Mutating a minibinder against an Acidovorax methyl-accepting transducer domain

The target is a methyl-accepting transducer domain-containing protein from Acidovorax, and the sequence used here may cover just one domain of it.

Target sequence: MGHSNNQLAMSASTVAGQGGDVVAEVVTTMKGINDSSKKIADIKAGTTMTEVVGAIRRVTDIMGEISAASSEQSTGVSQVGEAVTQMDQVTQQNAALVEEMAAAASSLSHQAQALVGAVAVFKLDARAFPSN

Starting binder: MTRQERLEQSTRDVVRMVRTGSGSPGEQRRAPLDHLDNIEAFANDLLAELAALPPPPNPGSPAAVATARRERAVAATLRDGLALVAELRREVLS

Predicted complex (target, then binder):
Amino acid sequence: MGHSNNQLAMSASTVAGQGGDVVAEVVTTMKGINDSSKKIADIKAGTTMTEVVGAIRRVTDIMGEISAASSEQSTGVSQVGEAVTQMDQVTQQNAALVEEMAAAASSLSHQAQALVGAVAVFKLDARAFPSN
Amino acid sequence: MTRQERLEQSTRDVVRMVRTGSGSPGEQRRAPLDHLDNIEAFANDLLAELAALPPPPNPGSPAAVATARRERAVAATLRDGLALVAELRREVLS
């Protein structure tokens, strides 16, 4: 995108330069005193080509700025995309670890319940001994 | 064998010993208490692991909300188990 715009601007500058040579030739031709209005027209035409070349240079500079901004936007979008992927990975890893911990928590709950049941059967014998 | 698997096997062994009356009277009282210490330690380690999980970058996303809800449920299960351990200790020691 930016390269195509710069190439177009450079091509236009070449064409404007050729037009500037023709206009400069016309301006020179019109310098006769008896043709003061022709000389003024030649001078205006030469000034116009200078303005066109200057406008093309300004467009080329602006296209360069747009190309750089486009590159920065593309880099920024890529960096956002990598950050979003990273965020998904943390959430996915947390979810997997939480499910492993859920299995362990359930197992521990069942183990505690099994011990309660076993100790309840022998509760009277255990209570025959004083607490340490 | 994983820590969880070892604890599960130890629970089965302790339950069998208590139910069949095998082992000395001291072992029948002491083994459940020692095993409860191990269960408690593992439950507390799991609670610490839950608390150490990195915060999600987008906590408002549906996936992050669901995961956080699940985290709280697992922590509640662990805390309920720890409360049961505390009750059992009081019954055994009283």

The site is a long helical stretch of the target, from about Met87 to Lys123, where small alanines are interspersed with larger hydrophobic and polar residues. The 94-residue minibinder meets it with three helices and the loop between helices 2 and 3. All structures and binding outcomes here come from computation, not measurement. Every mutation is in the binder, and each mutant is compared with the parent, the best design up to that point.

1. With the starting design as the baseline, I39A/E49L/T67I lowers predicted affinity. In the parent, binder Ile39 grazes target Leu108, Gln111 and Leu115, binder Glu49 rests on target Met101, and binder Thr67 lies against target Asn94 and Ala95. The mutant cannot be placed reliably on the target, so its contacts cannot identify the harmful mutation. The parent stays.

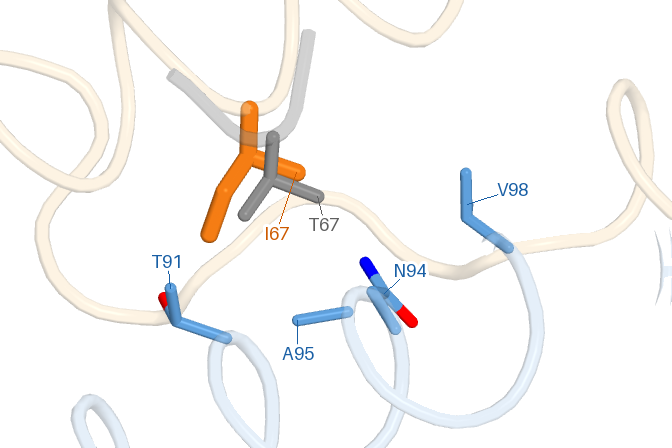
T67I near target Thr91, Asn94, Ala95 and Val98, with the mutant laid onto the parent's pose, the old side chain gray, the new one orange and target residues blue. These views use one predicted model apiece and draw its polar contacts as dashes; the text follows the consensus of the predictions, so the two can differ.

2. G81V is worth a look, because it greatly improves predicted binding. Binder Gly81, in helix 3, has no side chain and makes no lasting contact, whereas valine nestles against target Leu108 and Ser109. It probably fills a gap and buries hydrophobic surface, which appears to outweigh the loss of the salt bridge from binder Glu91 to target Lys123. This mutant becomes the parent.

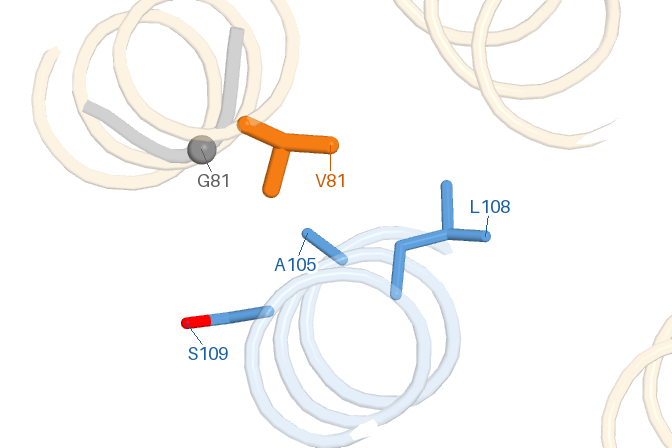
G81V beside target Ala105, Leu108 and Ser109.

3. The interaction made by E8R/L50M/R70K keeps roughly the parent's predicted strength. Each new side chain takes over the old one's job. Binder Arg8 still hydrogen-bonds to target Ser107 and adds contact with Gln111, binder Met50 still lies on target Met101, and binder Lys70 preserves the salt bridge to target Glu99. The mutations are not retained.

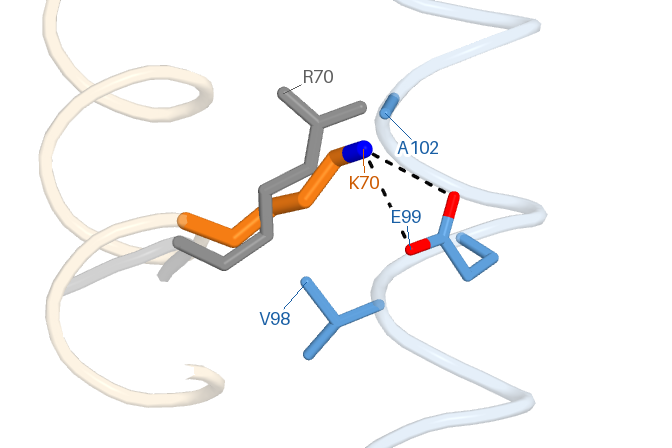
R70K with target Val98, Glu99 and Ala102.

4. With E8K, predicted binding stays put. Binder Glu8, in helix 1, hydrogen-bonds to target Ser107, while lysine only brushes Ser107 and Gln111. Reversing the charge and losing the bond has no clear cost, which suggests that this position contributes little. Glu8 remains.

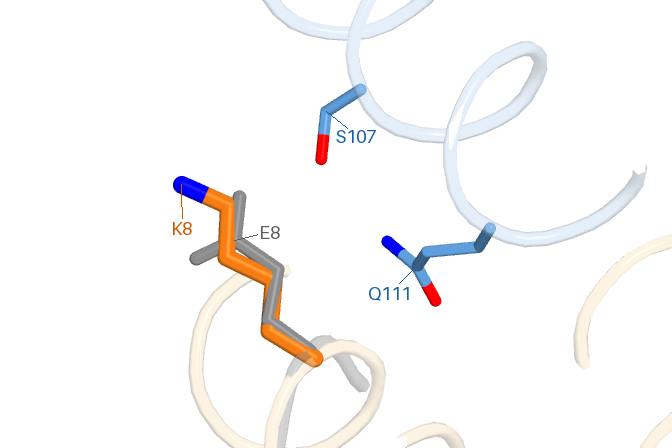
E8K near target Ser107 and Gln111.

5. The T11N/V15A/F42E mutant is predicted to bind better and becomes the parent. Binder Asn11 loses threonine's hydrogen bond to target Gln111, and binder Ala15 gives up valine's packing on target Ala114, Leu115 and Ala118. Binder Glu42 touches target Leu108, as phenylalanine did. Helix 1 also loses its contacts with target Ala104 and Ser107, but in helix 2, Gln28 and Arg29 reach target Phe122 and His35 reaches target Leu115. The gain may come from this shift toward helix 2, though no single mutation can be credited.

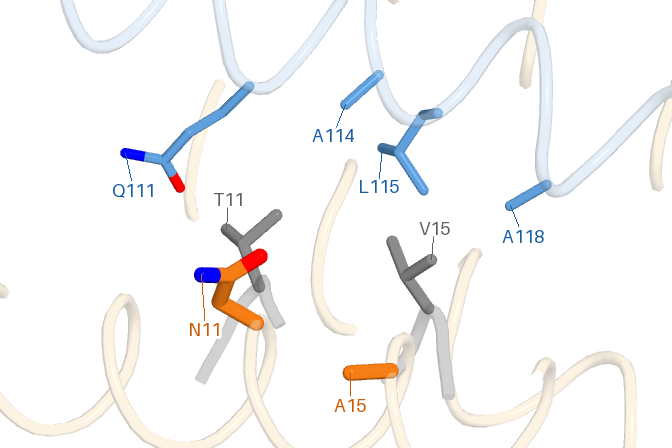
V15A and T11N with target Gln111, Ala114, Leu115 and Ala118.

6. Relative to the parent, A86E leaves predicted affinity at baseline. Neither alanine nor glutamate at this helix 3 position makes steady contact with the target, so the added charge probably has nothing to act on. The parent is unchanged.

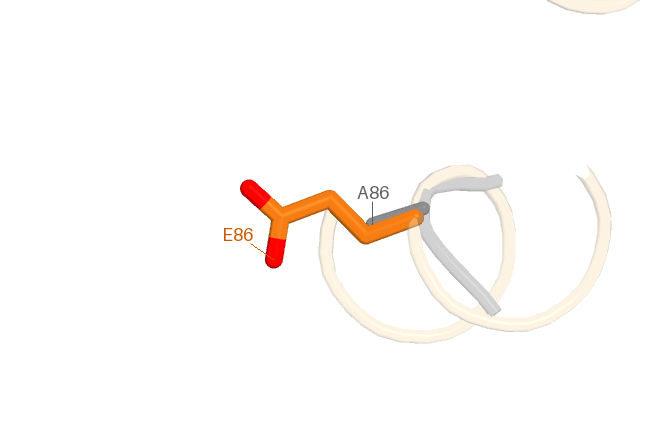
A86E, with no target residue close enough to be drawn.

7. N11T/P32K/V81G merits a look, because it severely impairs predicted binding. In the parent, binder Asn11 and Pro32 only skim target Gln111 and Leu115, respectively, while binder Val81 sits against target Leu108 and Ser109. The mutant has no dependable modelled pose. Given mutant 2, removing the valine is the likeliest cause, although the other mutations may contribute. The parent stays.

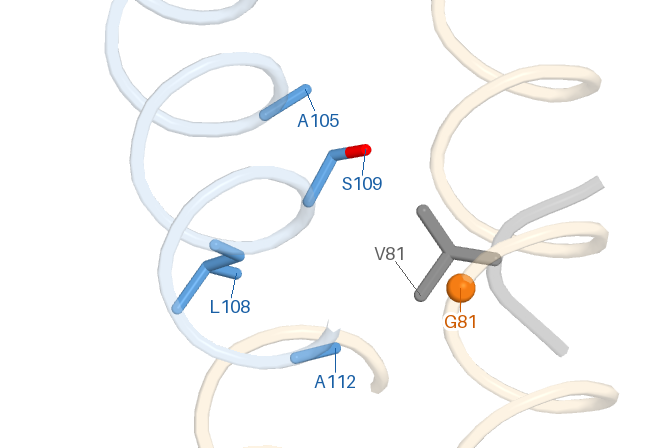
V81G with target Ala105, Leu108, Ser109 and Ala112.

8. The interaction made by L7F/P57I/L88I loses predicted strength against the parent. Binder Phe7 gains packing on target Ala104 and Ser107, where leucine had only grazed Leu108 and Gln111. In the loop, binder Ile57 keeps target Met87 but loses Val90. Binder Ile88 keeps target Leu115 and Val116 but loses Val119, perhaps because isoleucine branches closer to the backbone than leucine does. These losses may outweigh the gain, and the mutant is set aside.

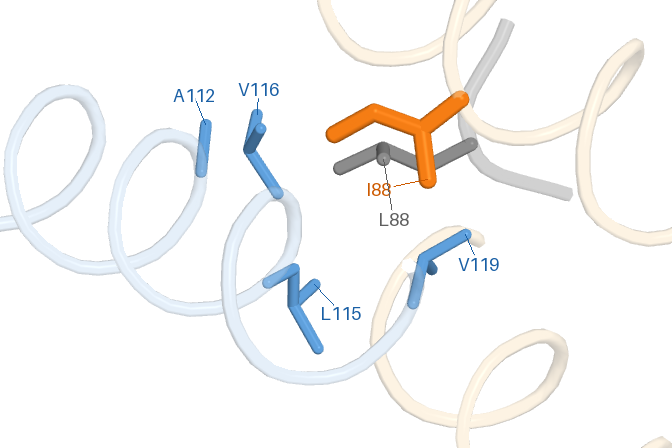
L88I with target Ala112, Leu115, Val116 and Val119.

9. With L7Y/L50M/L53Y, predicted binding goes down sharply. Binder Tyr7 meets target Ala104 and Ser107, and binder Met50 keeps leucine's contact with target Met101. Binder Tyr53 spreads from target Leu97 onto Val98 and Met101, while its neighbor Pro54 loses packing on target Asn94. L50M was tolerated in mutant 3, so suspicion falls on the tyrosines, but the contacts do not explain so large a drop. None is kept.

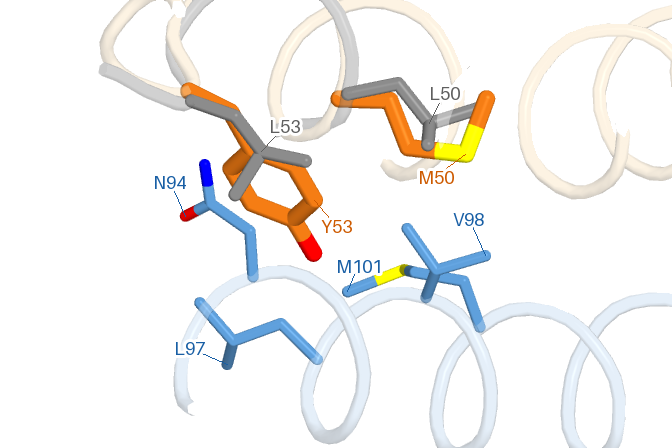
L53Y and L50M with target Asn94, Leu97, Val98 and Met101.

10. The E42G/L53Y/E71P mutant is predicted to bind far worse and is dropped. Binder Gly42 nearly loses target Leu108, binder Tyr53 adds target Val98 to Leu97, and binder Pro71 touches Val98 as glutamate did. Binder Pro54 loses both its packing and its backbone hydrogen bond to target Asn94. Glycine and proline tend to destabilize helices, so the mutations in helices 2 and 3 are plausible causes alongside the disturbed loop.

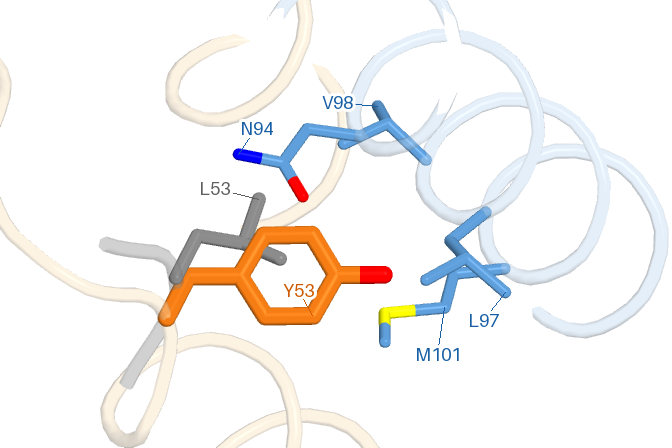
L53Y with target Asn94, Leu97, Val98 and Met101.

11. Taking the parent as the baseline, L7F/E42D/R70V greatly lowers predicted affinity. Binder Phe7 lies on target Ala104, Ser107 and Leu108, and binder Asp42 keeps Leu108. Valine at binder position 70 cannot form arginine's salt bridge to target Glu99. The pose shifts, bringing Val70 against target Met30 and Val77 as well as Val98. The salt bridge may help hold the binder in register, but it is not tested alone. The parent stays.

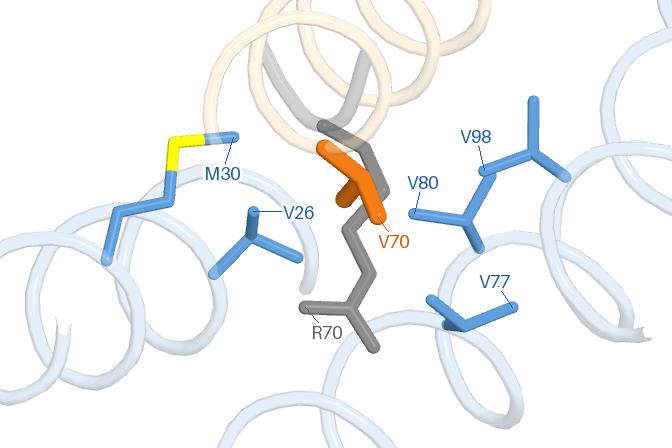
R70V with target Val26, Met30, Val77, Val80 and Val98, the old binder laid onto the new pose.

12. P25E/A43I/L78M deserves a look, because it badly weakens predicted binding. In the parent, binder Pro25 and Ala43 lie just within reach of target Phe122 and Leu108, respectively, and binder Leu78 covers target Ala105. Isoleucine might crowd the helix packing, and glutamate might suit an aromatic neighbor poorly, but with no trustworthy pose these are guesses. The mutant is discarded.

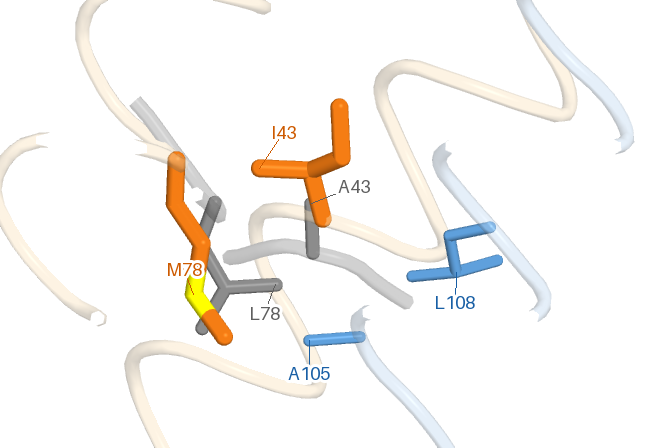
L78M and A43I near target Ala105 and Leu108, with the mutant laid onto the parent's pose.

13. The interaction made by E42D/V74I/L88K loses much of the parent's predicted strength, and no reliable pose emerges. In the parent, binder Glu42 touches target Leu108, binder Val74 fits against target Met101 and Ala102, and binder Leu88 covers target Leu115, Val116 and Val119. Burying lysine's charge in that hydrophobic patch would probably be costly. However, E42D also appears in mutant 11, so the blame remains open. The parent stays.

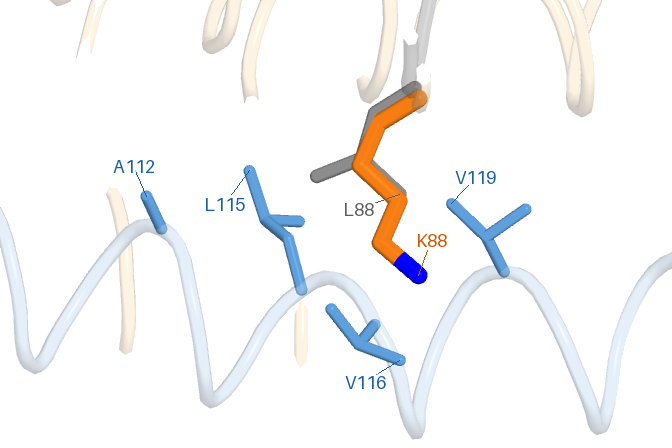
L88K near target Ala112, Leu115, Val116 and Val119, with the mutant laid onto the parent's pose.

14. With Q28S/L53W/P57Q, predicted binding holds about level, although the pose shifts. Binder Ser28 loses target Phe122, while binder Trp53 extends from target Leu97 to Asn94, Val98 and Met101. Binder Gln57 trades target Met87 for Asp88, where it forms a backbone hydrogen bond. Gains and losses may cancel. Since tryptophan is tolerated here, bulk at position 53 alone seems unlikely to explain mutants 9 and 10. The parent is retained.

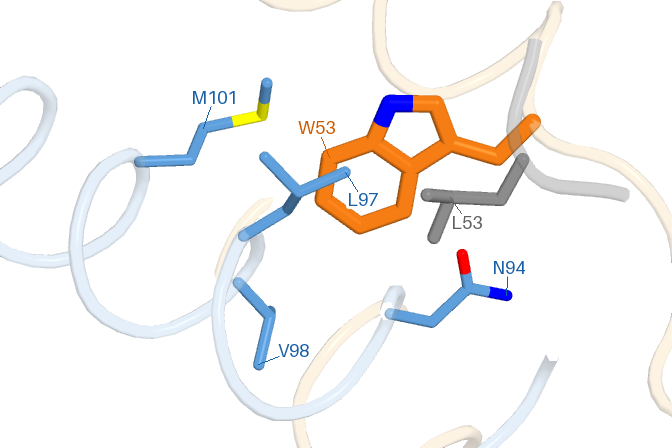
L53W with target Asn94, Leu97, Val98 and Met101, the old binder laid onto the new pose.

15. The N58F mutant shows no clear gain or loss in predicted binding. Binder Asn58, in the loop, has no stable target contact, whereas phenylalanine reaches target Val84 and Met87. This packing at the edge of the site may be too exposed to add much. Asn58 remains.

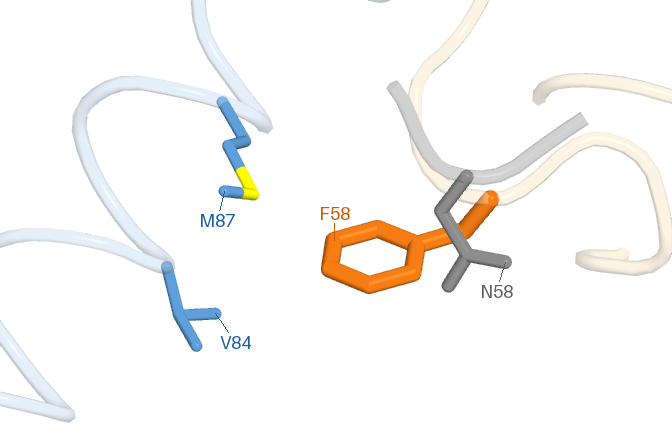
N58F beside target Val84 and Met87.

16. Compared with the parent, Q4R/P25I/P32L raises predicted affinity. Binder Arg4 reaches target Ala104 and Ser107, where glutamine had no steady contact. In helix 2, two prolines that hardly met the target give way to larger hydrophobic residues. Binder Ile25 lies against target Phe122, Asp125, Ala126 and Asn132, and binder Leu32 against target Val119 and Phe122. Better coverage of Phe122 and a steadier helix are plausible reasons, though the credit cannot be divided. This mutant becomes the parent.

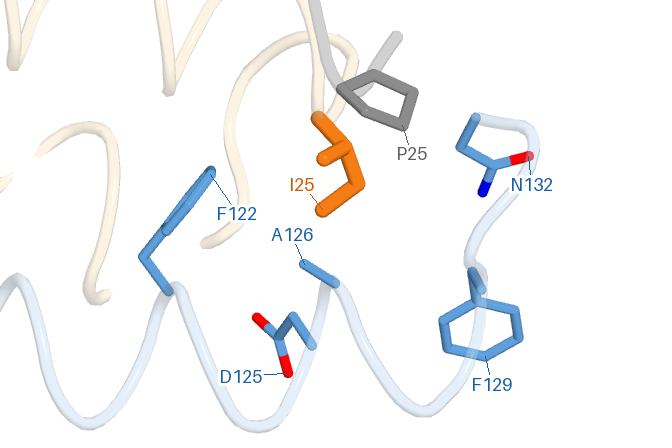
P25I with target Phe122, Asp125, Ala126, Phe129 and Asn132.

17. I39L/P54I/L84G is worth a look, because it hardly moves predicted binding. Binder Leu39 keeps target Gln111. Binder Ile54 keeps target Val90 and the hydrogen bond to Asn94, which uses the backbone and so need not depend on proline. Binder Gly84 gives up leucine's packing on target Ala112, Gln113 and Val116, and the contacts do not explain why this costs so little. The parent stays.

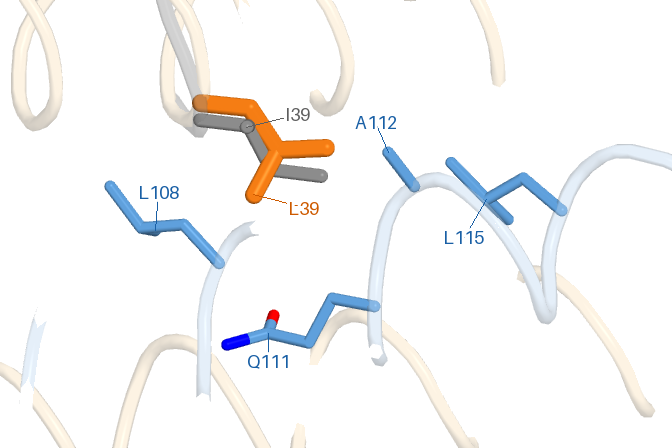
I39L with target Leu108, Gln111, Ala112 and Leu115.

18. The interaction made by E49Y matches the parent's predicted strength. Glutamate and tyrosine at this helix 2 position both rest on target Met101, and the ring finds no new partner. The contact seems to need neither a charge nor an aromatic group, and Glu49 remains.

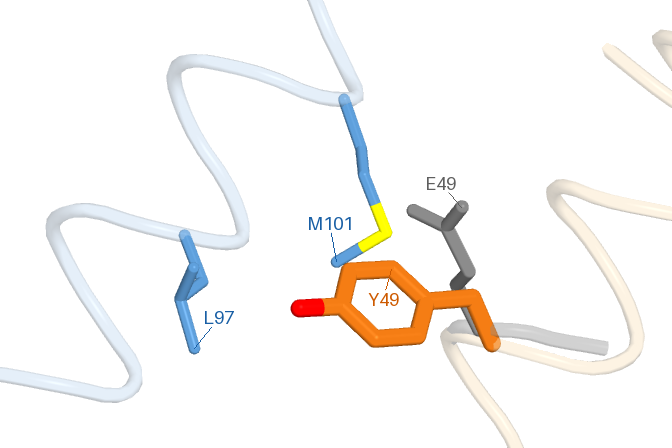
E49Y near target Leu97 and Met101.

19. With A15V/E42Y/L50Q, predicted binding stays about where it is. Binder Val15 regains target Ala114 and Ala118, binder Tyr42 adds target Ala104 to Leu108, and binder Gln50 touches target Met101 as leucine did. Binder His35 gains a hydrogen bond to target Gln111, while binder Asn11 loses target Leu115. Restoring bulk at positions 15 and 42 brings no net change in this combination, and the parent stays.

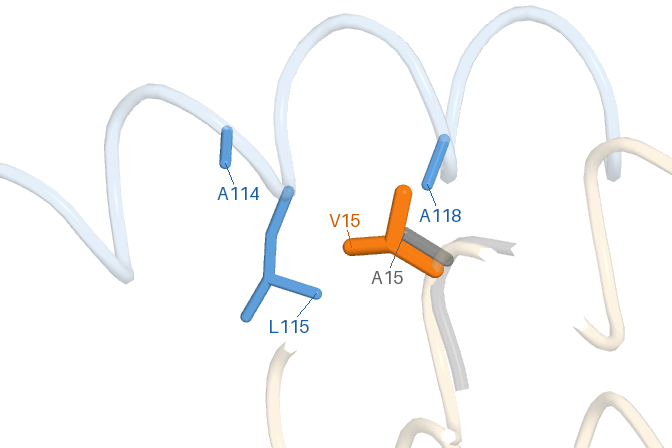
A15V with target Ala114, Leu115 and Ala118.

The best design overall is mutant 16, which carries Q4R/T11N/V15A/P25I/P32L/F42E/G81V. It has a confidently modelled interface and is predicted to bind far better than the starting design.

Final binder: MTRRERLEQSNRDVARMVRTGSGSIGEQRRALLDHLDNIEAEANDLLAELAALPPPPNPGSPAAVATARRERAVAATLRDVLALVAELRREVLS

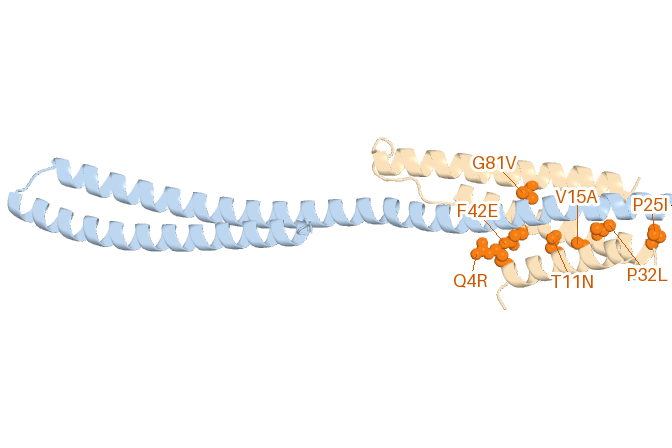
The whole final complex, with the target pale blue, the binder pale orange and the side chains that differ from the start as orange spheres.

Against this target, the predictions favor hydrophobic packing along the length of the site. The clearest requirement is at binder position 81, where valine meets target Leu108 and Ser109 and far outperforms glycine. On the same helix, the best design keeps Val74 on target Met101 and Ala102, Leu78 on target Ala105, and Leu88 on target Leu115, Val116 and Val119. The predictions also favor aliphatic residues at binder positions 25 and 32, around target Phe122, together with Arg4 near target Ser107, though these are only tested as a group.

Among polar contacts, the models support keeping arginine or lysine at binder position 70, opposite target Glu99, and the backbone hydrogen bond from binder position 54 to target Asn94. Binder positions 8, 49, 58 and 86 accept the single mutations tried without predicted benefit, so an extra contact is not in itself an improvement.

The predictions argue most directly against glycine at binder position 81. On weaker evidence, drawn from combined mutations, they also disfavor aromatics at 7, aspartate or glycine at 42, tyrosine at 53, valine at 70, proline at 71, and isoleucine or lysine in place of Leu88.